# Fitting a helical minibinder to the ferric uptake regulation protein

A surface that mixes aromatic and aliphatic side chains with charged ones poses a double problem: a binder must cover the nonpolar patches while offering partners to the polar groups it shields from water. The ferric uptake regulation protein from Arcobacter presents such a surface to a 65-residue, two-helix minibinder. All structures here are predicted, and every binding outcome is inferred from them rather than measured.

Target sequence: MPEKNELQFNNLLKKYRQHFKNLRLKNTIQKDYLLKTLYYSESHLSAEKLTKELKAQYKINISITTVYKILKLFEELKIVKCLKVLENAKFYELNFSNHNHLICNSCHTIIEFKDQVIEKKQLSIAKSNNYILKDNVMTIYGLCPKCQK

Starting binder, the first lead: SDEDLSPDQKISRKIMNDMMDSLHRRGKRLYRYLVEEGVSEEDAAQYSYIRMEKNMQILAILFSL

Here is the predicted structure of the unmutated complex.
Amino acid sequence: MPEKNELQFNNLLKKYRQHFKNLRLKNTIQKDYLLKTLYYSESHLSAEKLTKELKAQYKINISITTVYKILKLFEELKIVKCLKVLENAKFYELNFSNHNHLICNSCHTIIEFKDQVIEKKQLSIAKSNNYILKDNVMTIYGLCPKCQK
Amino acid sequence: SDEDLSPDQKISRKIMNDMMDSLHRRGKRLYRYLVEEGVSEEDAAQYSYIRMEKNMQILAILFSL
Repeated sequence: MPEKNELQFNNLLKKYRQHFKNLRLKNTIQKDYLLKTLYYSESHLSAEKLTKELKAQYKINISITTVYKILKLFEELKIVKCLKVLENAKFYELNFSNHNHLICNSCHTIIEFKDQVIEKKQLSIAKSNNYILKDNVMTIYGLCPKCQK
Repeated sequence: SDEDLSPDQKISRKIMNDMMDSLHRRGKRLYRYLVEEGVSEEDAAQYSYIRMEKNMQILAILFSL
């Protein structure tokens, strides 16, 4: 990495560390541990699994009703994606993920994927149209082999 | 500043700082990946910087709620 670009990234971190020192923190440790659990998970999680993980990993006792309230707030703020899965199950992930989704229109099974060629092409398309790429979202809909019957 | 924080606020500050460091590492990893795939260093840096900044702004909102 060129020294100029390394300095730029390090200066951004320093900026936000200083900003966060001045930030007024709220005393909602349940929320903070829920965020931590979602952030470090490598997959999307149900509210039930989040509740169990919070107790098992951090000894945080939190009702599933409270977990749903927090997740609903995060979804409304577009910080969390809610992914519907078969039979009314809902799964959640933080909107920091750059995973794309392949979804069956019939059974709603979700395959998460990340593809280097797709990401490069999205950046190229933005640049060729004189856009600065700030974000991208890709969802592919189709029928899984099971539902093609 | 740390002298004025409650025990729970100190834990929250640590979680936030750890996530900030992780977002910083992920941003640098994205930059390197894009350069390896043939994206110019200027374009890779711009995209990775914008994405890292957006994620850190979201983090600030989350810890303010």

## 1. M19Q

In the binder's first helix, M19 rests against target Y39. If given M19Q, the binder is predicted to bind far worse than the current lead.

No reliable bound arrangement emerges. Glutamine is similar to methionine in length, so the likely cost is placing a polar amide where a nonpolar group meets the ring.

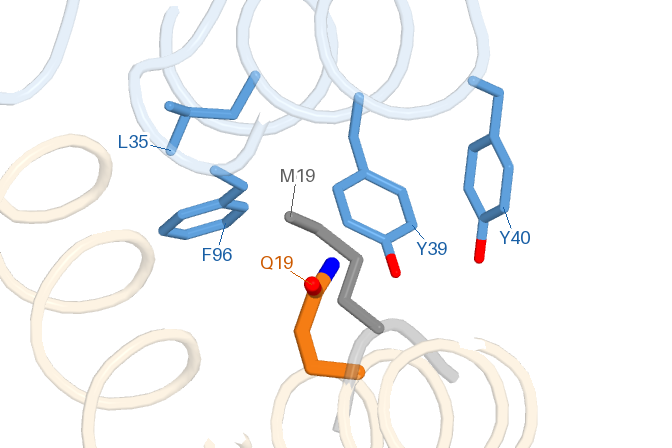
M19Q laid onto the lead's pose, with the old side chain gray, the new one orange, and target L35, Y39, Y40 and F96 blue. Each close-up shows one of several predicted models, with close polar atoms joined by dashes; the text counts only contacts that most of the models share.

## 2. R51L

Binder R51, in the second helix, touches target N98 and forms a salt bridge with target E119. After R51L, the binder is expected to hold on far more loosely than the current lead.

The complex cannot be modelled with confidence. Leucine has neither arginine's reach nor its charge, and presumably leaves the carboxylate unpaired.

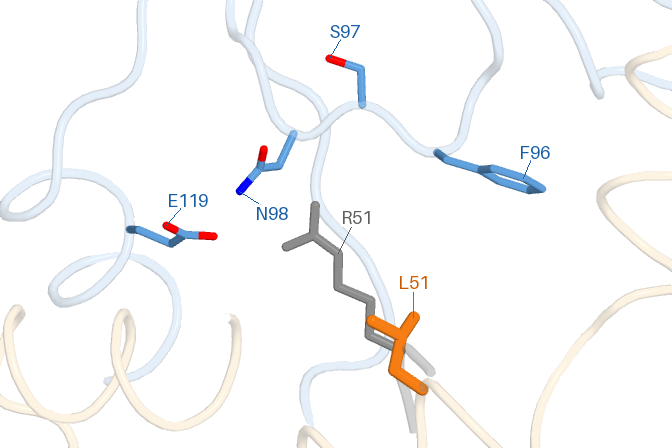
R51L superimposed on the lead's pose, near target F96, S97, N98 and E119.

## 3. S22A

S22, in the binder's first helix, lies against target Y39 and hydrogen-bonds to it. In the case of S22A, predicted binding suffers.

Alanine keeps the contact but cannot make the bond, and binder L23 also loses touch with this tyrosine. The hydroxyl probably helps hold the ring in place.

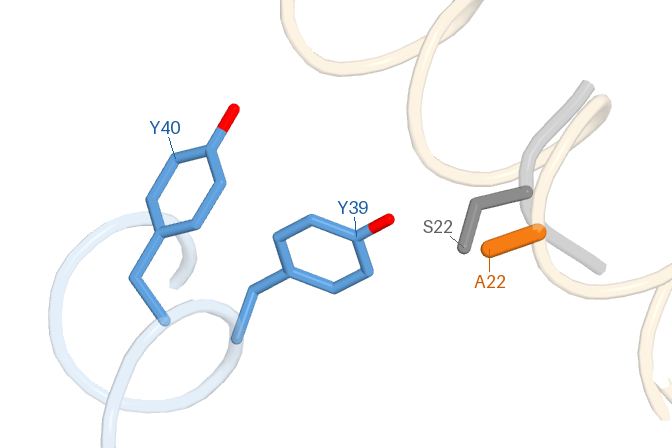
S22A beside target Y39 and Y40.

## 4. H24K

The binder's first-helix H24 contacts target F9 and L13, and hydrogen-bonds to target N10 and the F9 backbone. With H24K, the modelled complex seems more loosely bound.

Lysine retains all of these except the backbone bond. A flexible, charged chain appears to be a poor substitute for a ring that holds its nitrogens in fixed directions.

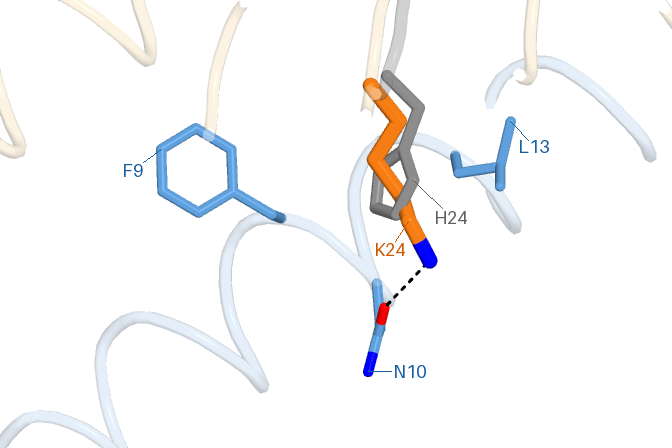
H24K with target F9, N10 and L13.

## 5. M20V

From the first helix, binder M20 reaches target L13, Y16, R17 and F20. Introducing M20V lowers the predicted affinity.

Valine touches only target F20. Short and branched close to the backbone, it probably cannot fill the space that methionine threads through.

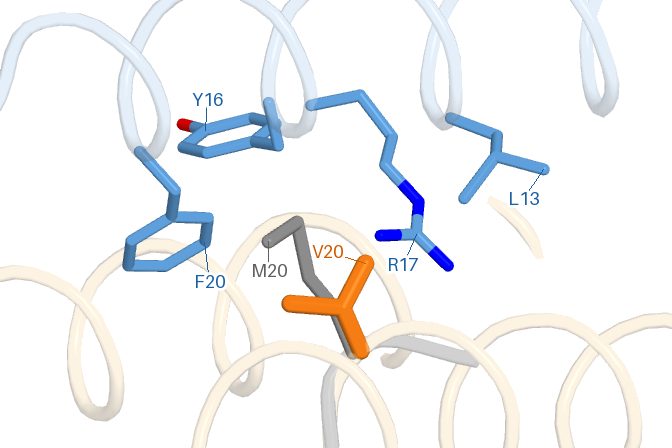
M20V among target L13, Y16, R17 and F20.

## 6. E41K

Binder E41, early in the second helix, lies against target P2. Given the charge reversal E41K, the binder is expected to bind worse.

Lysine forms a salt bridge with target E3, but binder K28 loses its bridge to target E6 and its contact with target M1. The new ion pair may come at the expense of a better arrangement nearby.

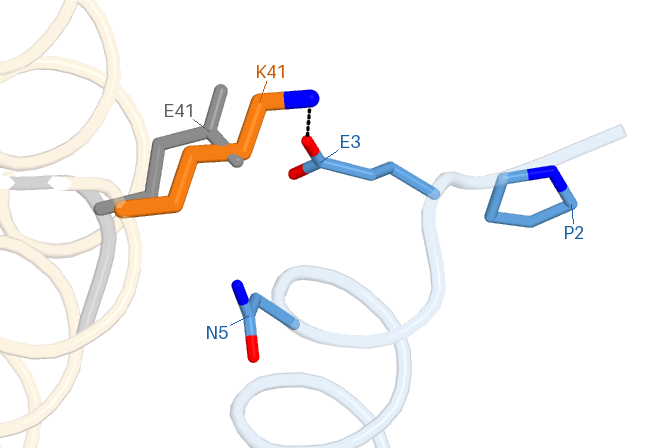
E41K near target P2, E3 and N5.

## 7. Y33E

Binder Y33, in the first helix, touches target Q116 and hydrogen-bonds to its backbone. After Y33E, the binder is predicted to hold on about as tightly as the current lead.

Glutamate still touches and hydrogen-bonds to target Q116, and adds a salt bridge with target K114. The exchange appears to be even, and the starting design remains the lead.

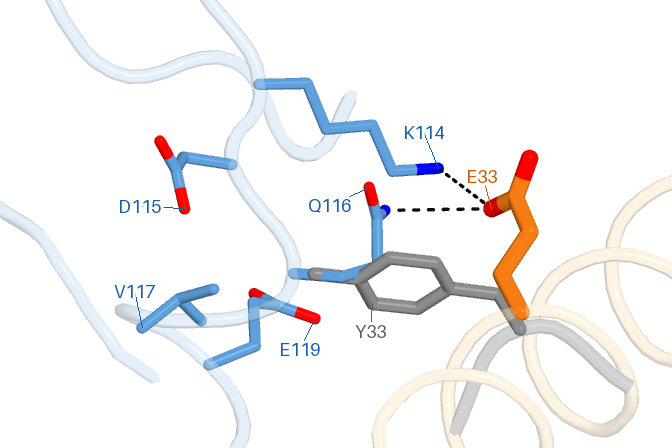
Y33E with target K114, D115, Q116, V117 and E119.

## 8. Y49L

In the second helix, binder Y49 sits against target Q8, F9 and L12. As for Y49L, predicted binding improves, and this design becomes the current lead.

Leucine keeps target Q8 and F9, while binder M52 gains contact with target L13 and binder E53 hydrogen-bonds to target Y16. A smaller side chain may let the facing helices settle together more comfortably.

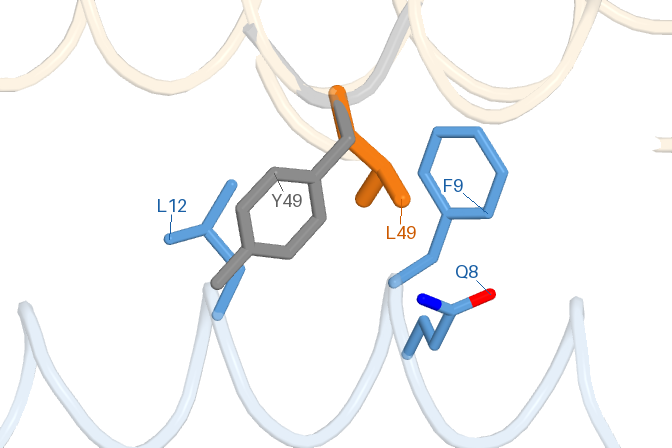
Y49L beside target Q8, F9 and L12.

## 9. I11Y

Binder I11, early in the first helix, meets target I29 and Y33. With I11Y, the predicted complex seems looser than that of the current lead.

Tyrosine keeps target Y33 and hydrogen-bonds to target K36, but leaves target I29. Binder L23 and R26 also lose interactions with target Y39, suggesting that the larger ring disturbs the seating of the helix.

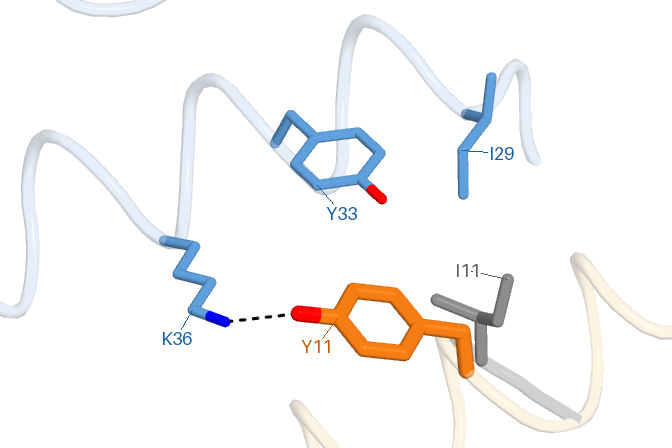
I11Y with target I29, Y33 and K36.

## 10. L59W

In the current lead, second-helix L59 contacts target F20 and F96. Introducing L59W decreases the computed affinity.

Tryptophan keeps target F96 and trades F20 for target L35, Y39 and L94. Meanwhile, binder M20 loses target Y16 and R17, and binder L23 loses target F96. The indole seems to win its contacts by displacing its neighbours.

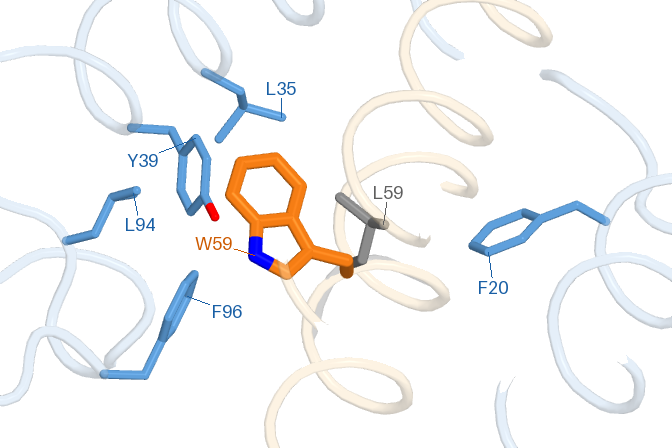
L59W among target F20, L35, Y39, L94 and F96.

## 11. L49W

The binder's L49 touches target Q8 and F9. If it receives L49W, the binder is predicted to bind worse.

Tryptophan keeps both contacts, reaches target L12 and hydrogen-bonds to the Q8 backbone, so the contacts alone do not explain the result. Since leucine also outranks tyrosine here, aromatic bulk may carry a steric cost.

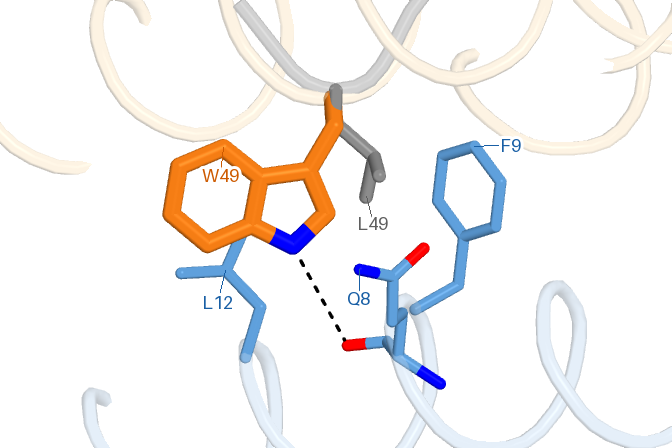
L49W beside target Q8, F9 and L12.

## 12. N55D

Binder N55, in the second helix, leans on target F96. After N55D, the expected grip is about as tight as the current lead's, and the mutation is not kept.

Aspartate makes the same contact. Its similar shape may matter more here than its charge.

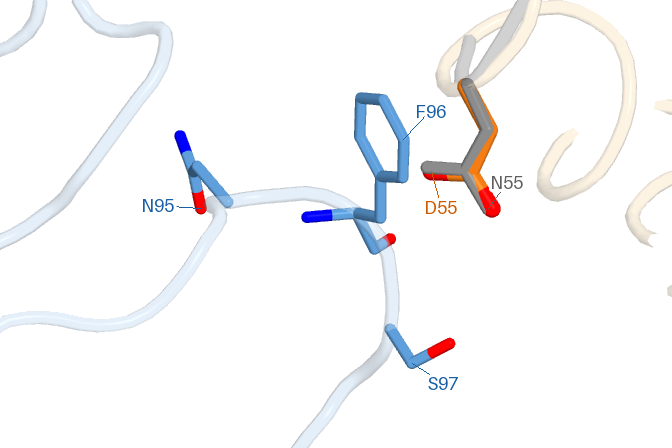
N55D near target N95, F96 and S97.

## 13. E37W

At the end of the first helix, binder E37 touches target Q116 and K120, and its backbone hydrogen-bonds to K120. In the case of E37W, predicted binding suffers greatly.

The prediction yields no trustworthy placement, so the new contacts are unknown. A bulky indole plausibly fits badly where a flexible, acidic chain lies beside a lysine.

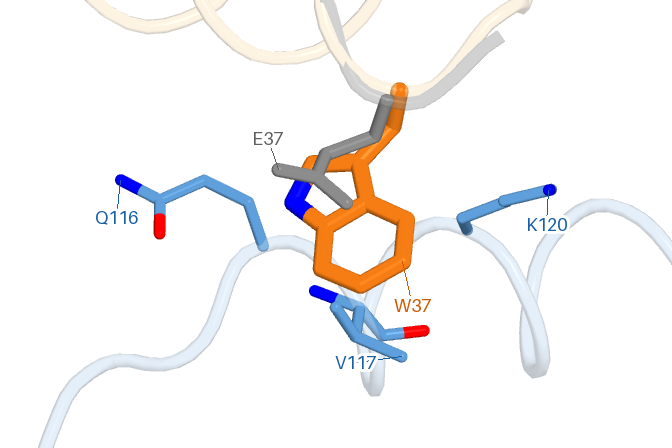
E37W overlaid on the lead's pose, with target Q116, V117 and K120.

## 14. K54M

Binder K54, in the second helix, forms a salt bridge with target D135. With K54M, the modelled complex seems about as tightly bound, and the lead is unchanged.

Methionine rests against target K134 instead. The ion pair may contribute little, or the new packing may offset its loss.

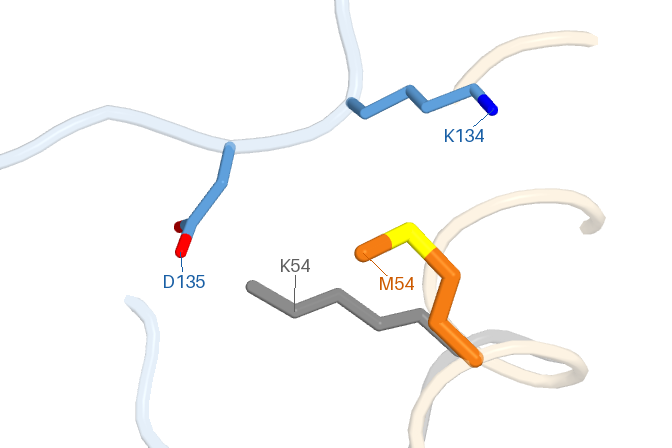
K54M beside target K134 and D135.

## 15. Y33E on the Y49L background

In the current lead, binder Y33 touches target Q116 without hydrogen-bonding to it. Introducing Y33E raises the predicted affinity, making Y49L/Y33E the current lead.

Glutamate keeps the contact and adds a hydrogen bond to target Q116. Elsewhere, binder M19 reaches target Y40 and binder S64 reaches target L23. Unlike in design 7, the tyrosine has no hydrogen bond to give up, which may explain why the same mutation now helps.

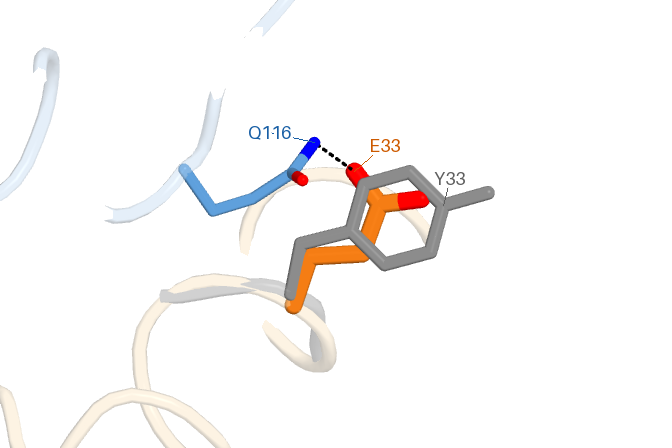
Y33E beside target Q116.

## 16. L62H

Late in the second helix, binder L62 contacts target L35, F74 and I79, and its backbone hydrogen-bonds to target K31. Given L62H, the binder is expected to bind better, and the mutation is carried forward.

Histidine lies against target K31, L35 and F74 and hydrogen-bonds to target D32, giving up the I79 contact and the backbone bond. Binder Q9 and N55 also gain bonds to the target backbone. The ring probably suits this border between nonpolar and charged residues because it can both pack and donate a hydrogen bond.

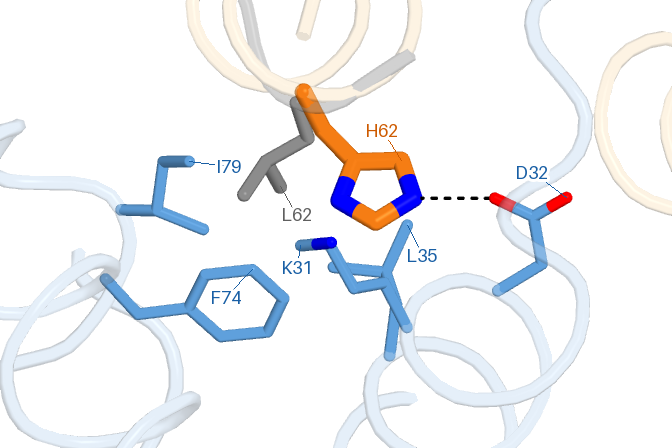
L62H among target K31, D32, L35, F74 and I79.

## What the target wants from a binder

The best design overall is Y33E/Y49L/L62H. Its interface is confidently modelled, and it is predicted to bind far better than the start.

Final sequence: SDEDLSPDQKISRKIMNDMMDSLHRRGKRLYRELVEEGVSEEDAAQYSLIRMEKNMQILAIHFSL

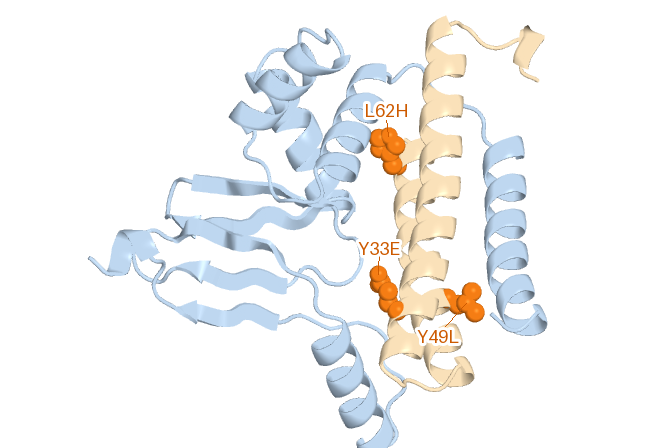
The final complex, with the target pale blue, the binder pale orange, and the side chains of Y33E/Y49L/L62H as orange spheres.

Along the binder's first helix, the predictions favor long nonpolar side chains at 19 and 20, facing target Y39 and the patch around target Y16 and F20. They prefer isoleucine to tyrosine at binder position 11, and favor the hydrogen bonds of binder S22 and H24. On the second helix, they favor leucine over the aromatics tried at 49 and 59, and histidine at 62, within reach of target D32.

Charge appears to matter unevenly. The predictions favor keeping binder R51 opposite target E119, along with binder E37 and E41, whereas binder positions 54 and 55 tolerate the charge changes tried. Glutamate at binder position 33 is favored once leucine occupies 49.

The predictions weigh most heavily against a polar amide at binder position 19, a short nonpolar residue at 51 and tryptophan at 37. More generally, they disfavor side chains that gain contacts of their own while unseating established ones nearby.